The binder covers an exposed strand edge of an FMN-binding protein from Eubacteriales, together with a helix on one side and a tyrosine-bearing sheet face on the other. It is a 63-residue minibinder whose second strand pairs with that edge through backbone hydrogen bonds. Its first strand lies against the target's helix, and its own helices reach over the sheet.

Target sequence: MRGAYSIVKVEIKDGKIAQAEFLQYNADGTLKDENYGKESGDENYQKAQNALKSSEQYTKKLVETQNVDKVDAVSGATSSWNQFKEAAKNALAKAKK

Starting binder: SDEALSMKFWEDGKLVVMTIGGFSREELKERVEKMEKKKGDSSSSRRAYRILKEFLKELEKEQ

Backbone model:
Amino acid sequence: MRGAYSIVKVEIKDGKIAQAEFLQYNADGTLKDENYGKESGDENYQKAQNALKSSEQYTKKLVETQNVDKVDAVSGATSSWNQFKEAAKNALAKAKK
Amino acid sequence: SDEALSMKFWEDGKLVVMTIGGFSREELKERVEKMEKKKGDSSSSRRAYRILKEFLKELEKEQ
Repeated sequence: MRGAYSIVKVEIKDGKIAQAEFLQYNADGTLKDENYGKESGDENYQKAQNALKSSEQYTKKLVETQNVDKVDAVSGATSSWNQFKEAAKNALAKAKK
Repeated sequence: SDEALSMKFWEDGKLVVMTIGGFSREELKERVEKMEKKKGDSSSSRRAYRILKEFLKELEKEQ
């Protein structure tokens, strides 16, 4: 947990969000991928993978709605929703400067 | 500062903005130094290092 971080990338064309990425990294710097949660037992591994897969919806919702405030949390991925929302708002604010 | 770690650049007709969540400026510097001493072998570790190093470089230009 300490040292974990995320990167939100937003591409803007013609005043609209054309694409977004949400990259989530473990504290050791590796990307959270199919190994995320694997050593925590089958139930916890499934929860971790479901959370990760669910959090991948946030970029799609951002592009579809064009509005961070319309991207709702997904069950099991509320922590990543908070991280995504804050990072996305900051990215869009940076774009306007 | 409390300002998010962000950078923007123009690429292929698009404005690209990247923001790091979870780090302060001090934590970014410490993480890059740590990664320089213990380089990971995976491609994701090397990409993460390059991205963070670019953020650090951009932050230093804004001073």

All structures here, and all judgments of whether a swap helps or hurts binding, are computed rather than measured.

## Mutant 1: A4M

Ala4, in the binder's first strand, rests against target Asn90. The A4M mutant's affinity is estimated to be close to that of the starting design, which is retained. Methionine reaches farther along the target helix, to Glu86 and Ala87, without evident benefit.

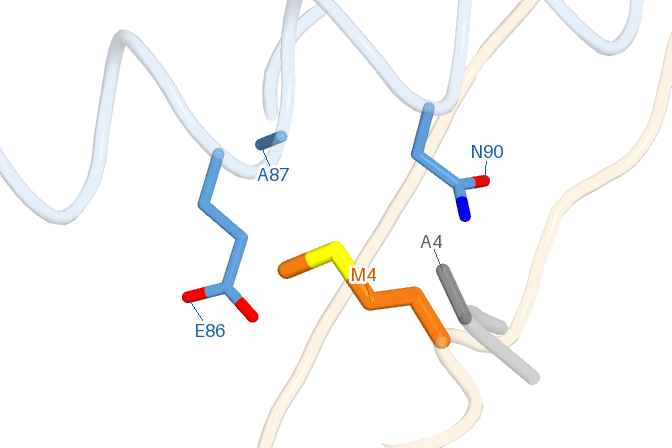
A4M, with the old side chain gray, the new one orange, and target Glu86, Ala87 and Asn90 blue. Dashes in these pictures mark polar contacts in a single prediction; some don't hold up in repeat predictions, and the text doesn't count them.

## Mutant 2: A4M and A48G

A4M returns alongside a swap of Ala48, which touches target Tyr25 from the binder's second helix. Calculations indicate that the pair favors complex formation, and both swaps are carried forward. Met4 makes the same contacts as before, while Gly48 only grazes target Tyr5 and Tyr25. Since A4M alone is neutral, the gain probably depends on glycine, which may let the helix settle more comfortably against the tyrosines.

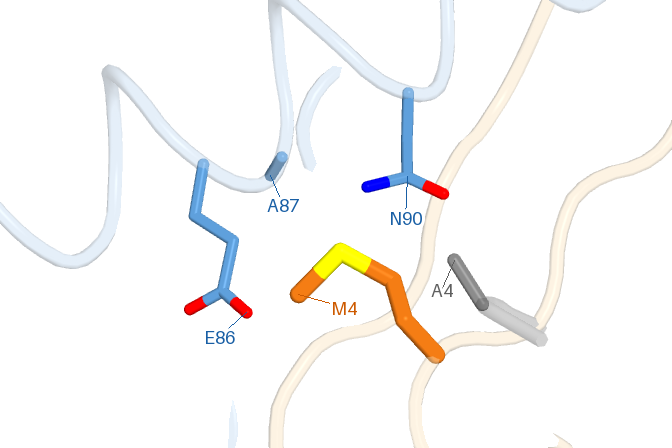
A4M beside target Glu86, Ala87 and Asn90.

## Mutant 3: L15T and L52Q

Binder Leu15, in the second strand, pairs with the backbone of target Ile12 and touches Ala95; Leu52, in the second helix, meets target Tyr5. The double swap is predicted to leave the binder far less able to bind than the best design so far. Thr15 keeps the pairing but loses Ala95, and Gln52 hydrogen-bonds to target Tyr5 and Gly29. Polar groups may be poor substitutes for these leucines, though the two effects cannot be separated.

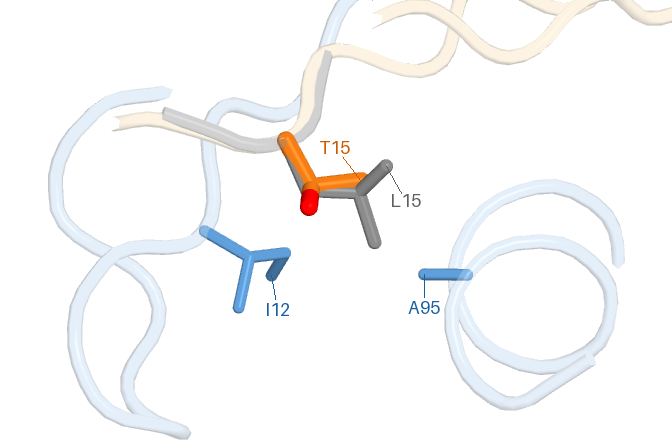
L15T with target Ile12 and Ala95.

## Mutant 4: L15H

Here binder Leu15, next to target Ile12 and Ala95, changes alone. Predicted binding is greatly weakened. Histidine preserves the backbone pairing but leaves Ala95, and binder Lys8 loses its hydrogen bond to target Lys94. The position seems to prefer an aliphatic side chain to a polar ring.

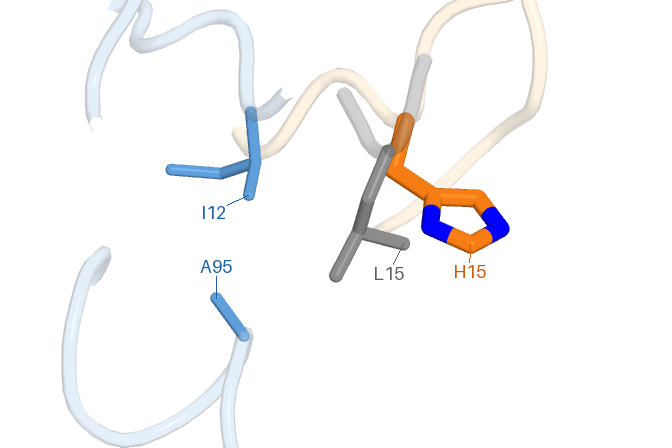
L15H with target Ile12 and Ala95.

## Mutant 5: L15H and V17P

L15H is joined by a swap of binder Val17, which pairs with target Val10 and nestles against Ala91, Lys94 and Ala95. Introducing both sharply decreases predicted affinity, and no reliable bound arrangement emerges. Proline lacks the amide hydrogen used in strand pairing, so it may compound the harm that histidine does alone.

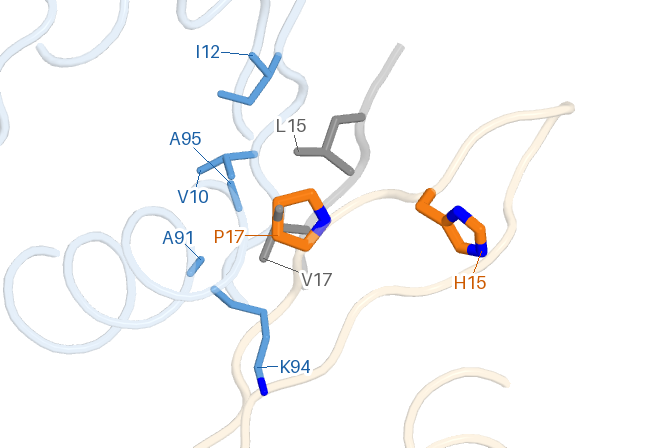
V17P and L15H with target Val10, Ile12, Ala91, Lys94 and Ala95.

## Mutant 6: M7V and F23I

Binder Met7 brushes target Lys94, while Phe23, in a binder loop, leans on target Tyr5. This mutant's affinity is estimated to be higher, and it becomes the best design so far. Val7 and Ile23 keep much the same contacts. Elsewhere, binder Thr19 gains a hydrogen bond to target Asn90, and binder Ile20 and Met35 meet target Ile7 and Gly29, respectively. The smaller side chains may let the interface resettle, but neither can be credited alone.

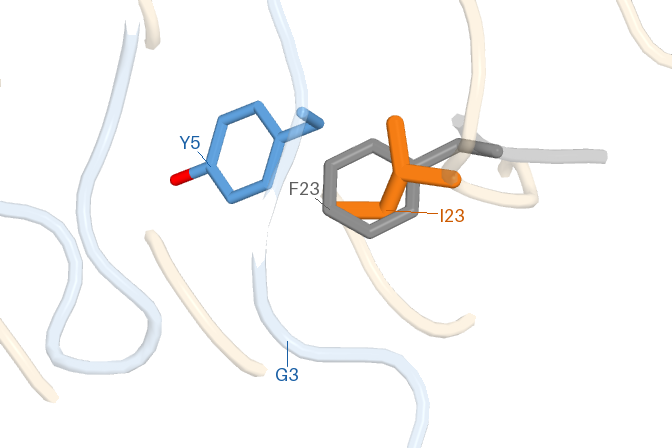
F23I near target Gly3 and Tyr5.

## Mutant 7: V16I

Val16, in the binder's pairing strand, lies against target Lys9. V16I leaves predicted affinity as it is and is not kept. Isoleucine also reaches target Glu11, but binder Lys14 stops packing there, so one contact seems simply to replace another.

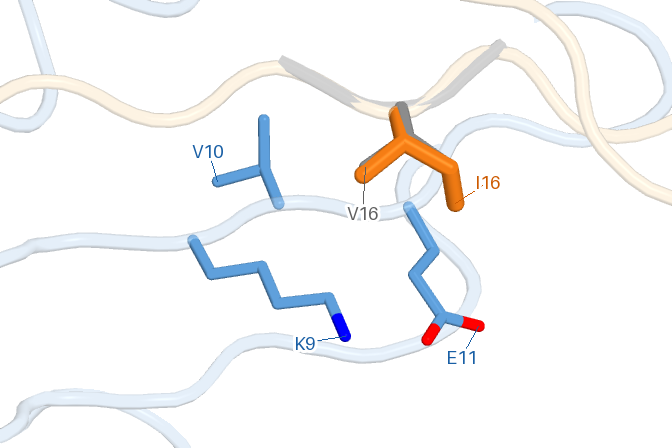
V16I beside target Lys9, Val10 and Glu11.

## Mutant 8: L15I and S44N

Binder Leu15 touches target Ala95, and binder Ser44 hydrogen-bonds to the backbone of target Leu31 and contacts Asp33. Calculations indicate that the swaps are neutral toward complex formation, and neither is adopted. Asn44 rests on Leu31, while Ile15 keeps the strand pairing but loses Ala95. Threonine and histidine lose that contact too, so aliphatic character at position 15 probably matters more than touching Ala95.

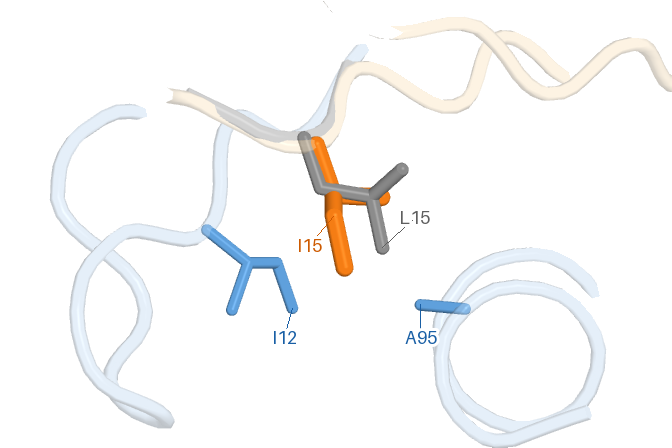
L15I with target Ile12 and Ala95.

## Mutant 9: K8V and M18T

Binder Lys8 hydrogen-bonds to the backbone of target Lys94 and Lys97, and binder Met18 lies along target Lys9. The mutant is expected to bind less well than the best design so far. Both shorter replacements make only glancing contact, and binder Thr19 loses its bond to target Asn90. Lysine suits the exposed carbonyls at the end of a helix, so its removal may be costly, as may the lost methionine packing.

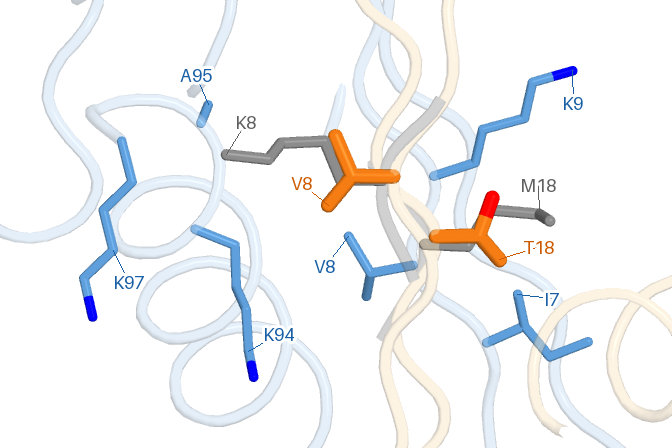
K8V and M18T with target Ile7, Val8, Lys9, Lys94, Ala95 and Lys97.

## Mutant 10: R31D and E62Q

Arg31, in the binder's first helix, hydrogen-bonds to the target backbone at Gly3 and Ala27, while binder Glu62 forms a salt bridge with target Lys94. Predicted binding is essentially unchanged, and the swaps are set aside. Gln62 has no stable partner, but Asp31 forms a salt bridge with target Arg2 and a hydrogen bond with Tyr5. The gains may offset the losses, or these polar contacts may all contribute little.

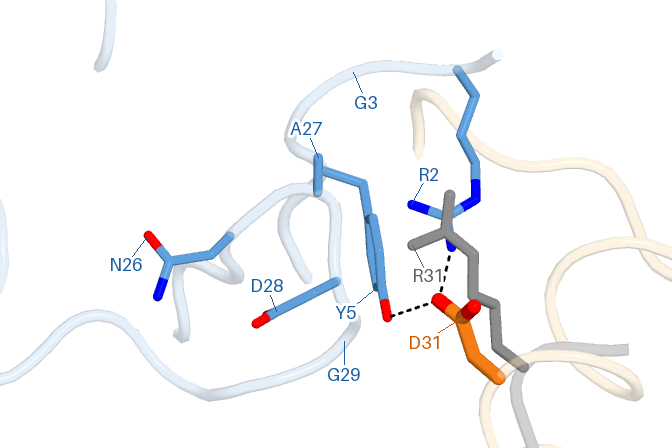
R31D among target Arg2, Gly3, Tyr5 and Ala27.

## Mutant 11: K8D and L52W

Binder Lys8 holds the end of the target helix, and binder Leu52 sits against target Tyr5 and Tyr25. Introducing these swaps decreases predicted affinity. Asp8 trades the backbone bonds for a salt bridge with target Lys94 and a hydrogen bond to Asn90, while Trp52 keeps Tyr5 but loses Tyr25. Either the missing lysine bonds or an ill-fitting ring could be responsible.

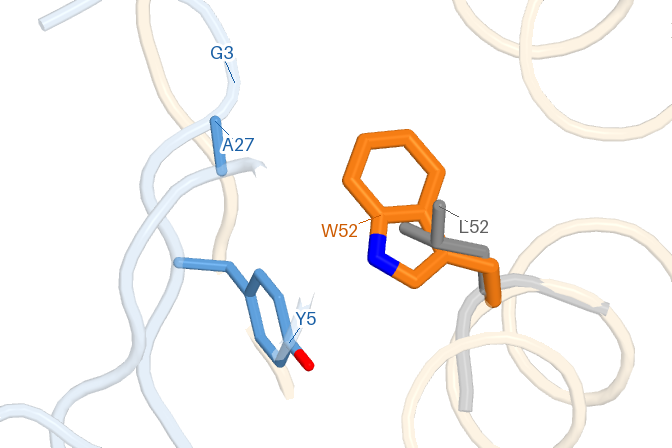
L52W, with the old binder laid onto the new pose, near target Gly3, Tyr5 and Ala27.

## Mutant 12: G21V

Gly21, in the binder's second strand, pairs with the backbone of target Ser6. The G21V mutant's affinity is estimated to exceed that of the best design so far, and the swap is carried forward. Valine keeps the pairing and packs against target Ala87, which binder Met4 gives up. It probably fills space that glycine leaves empty, and its branched shape also favors a strand conformation.

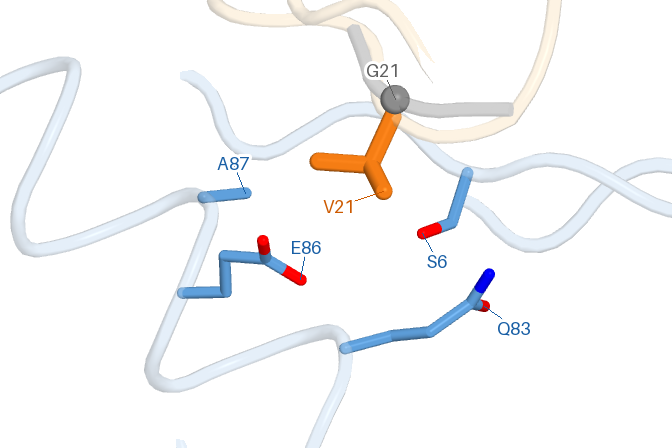
G21V with target Ser6, Gln83, Glu86 and Ala87.

## Mutant 13: K14T and R47G

Binder Lys14 forms a salt bridge with target Glu11 and touches Lys13; binder Arg47 forms one with target Glu21 and touches Leu31. Together the swaps greatly weaken predicted affinity. Thr14 scarcely reaches the target, Gly47 makes no lasting contact, and binder Met4 and Ser6 lose their packing on the target helix. Removing both charge pairs is a plausible cause, though their shares are unknown.

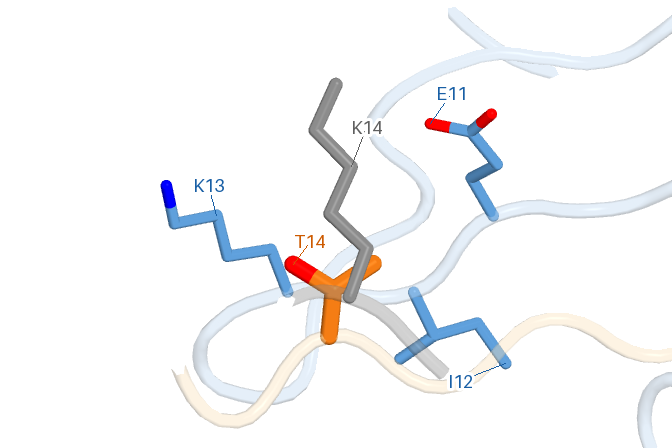
K14T beside target Glu11, Ile12 and Lys13.

## Mutant 14: V7I and I20F

Binder Val7 skims target Lys94, and binder Ile20 contacts target Ile7. Calculations indicate no real effect on complex formation, so the best design so far stands. Phe20 spreads across target Tyr5, Ser6, Ile7 and Tyr25, but binder Leu52 loses Tyr5 and binder Ile51 loses target Leu23. The ring appears to gain its packing at the expense of the binder's second helix.

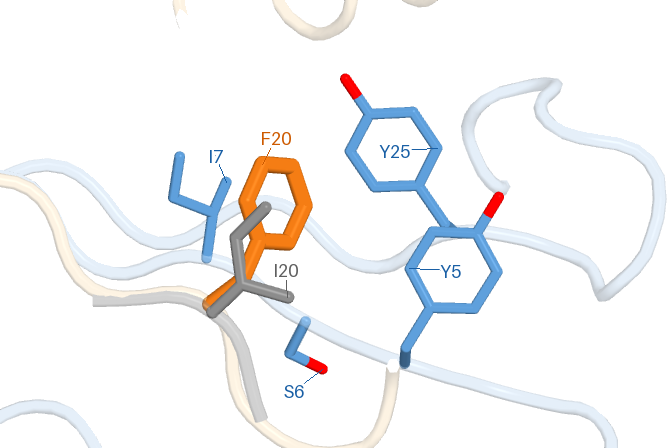
I20F with target Tyr5, Ser6, Ile7 and Tyr25.

## Mutant 15: V21T and E62D

Binder Val21 pairs with target Ser6 and touches Ala87, while binder Glu62 bridges to target Lys94. Predicted binding is weakened relative to the best design so far. Thr21 keeps valine's contacts and adds a hydrogen bond to target Ser6, but the shorter Asp62 loses the salt bridge. That bridge also disappears in mutant 10 without net cost, which hints, without proving it, that a hydroxyl is unwelcome at position 21.

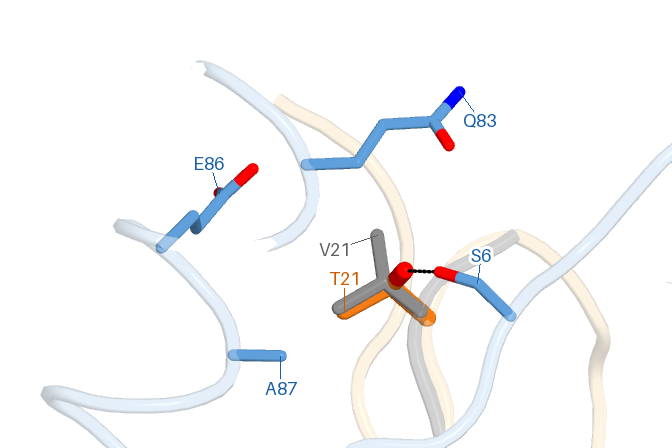
V21T with target Ser6, Gln83, Glu86 and Ala87.

## Mutant 16: S6E and V21A

Binder Ser6 rests against target Lys94, and binder Val21 against target Ala87. Introducing the two swaps lowers computed affinity. Glu6 still touches Lys94 but forms no salt bridge, Ala21 falls short of Ala87, and binder Thr19 loses its bond to target Asn90. This fits a role for valine's bulk, although the glutamate may also contribute.

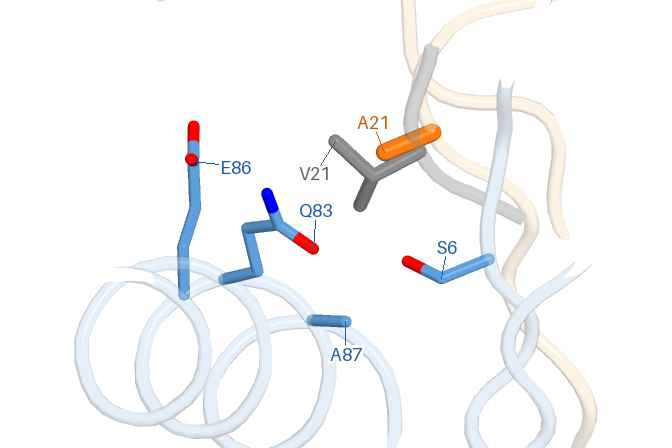
V21A with target Ser6, Gln83, Glu86 and Ala87.

## Mutant 17: L52F

Binder Leu52 lies against target Tyr5 and Tyr25. L52F is predicted to leave the binder far less able to bind. Phenylalanine keeps both tyrosines and adds target Ile7, so the contacts do not explain the loss. A rigid ring may fit poorly here, but size alone is an unlikely cause, since the mutant carrying tryptophan suffers less.

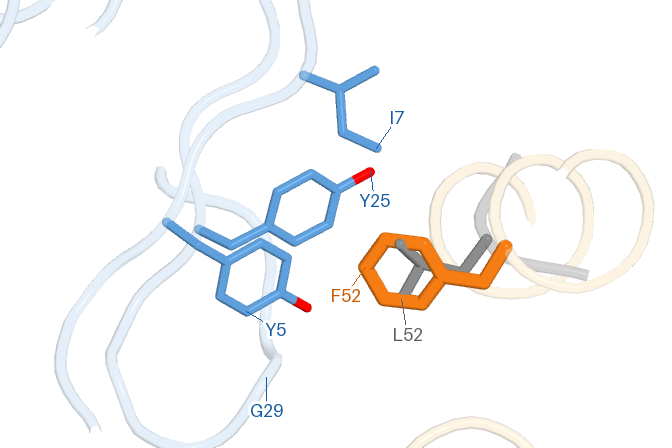
L52F among target Tyr5, Ile7, Tyr25 and Gly29.

## The resulting design and what the target wants

The best design overall is mutant 12, which carries A4M, M7V, G21V, F23I and A48G. It is predicted to bind far better than the starting design, and its interface is modelled with confidence.

Final binder: SDEMLSVKFWEDGKLVVMTIVGISREELKERVEKMEKKKGDSSSSRRGYRILKEFLKELEKEQ

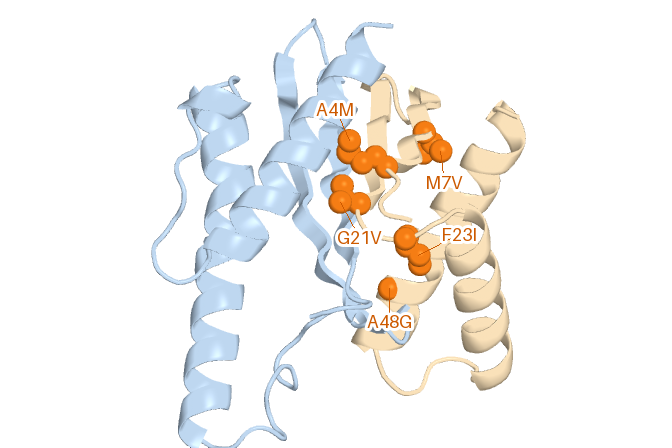
The final complex, with the target pale blue, the binder pale orange and the side chains that differ from the start as orange spheres.

The predictions favor a binder strand whose positions 15, 17, 19 and 21 pair with target Ile12, Val10, Val8 and Ser6 while turning their side chains toward the target helix. Position 15 does best with an aliphatic residue, leucine or probably isoleucine, and position 21 with valine. Between them, binder Val17 supplies nonpolar packing and Thr19 a hydrogen bond to target Asn90.

Over target Tyr5 and Tyr25, the favored binder has glycine at 48, leucine at 52 and isoleucine at 23, the last tested only together with valine at 7. Around this core, the predictions support long, positively charged side chains: Lys8 at the end of the target helix, Lys14 beside target Glu11 and Arg47 beside target Glu21. The evidence for these also comes from paired swaps.

The predictions argue against polar residues at binder position 15, aromatic rings at 52 and, less certainly, proline in the pairing strand or a small or polar residue at 21. Added contacts alone are a poor guide, since larger side chains at 4, 16, 20 and 52 touch more of the target with no predicted gain in binding.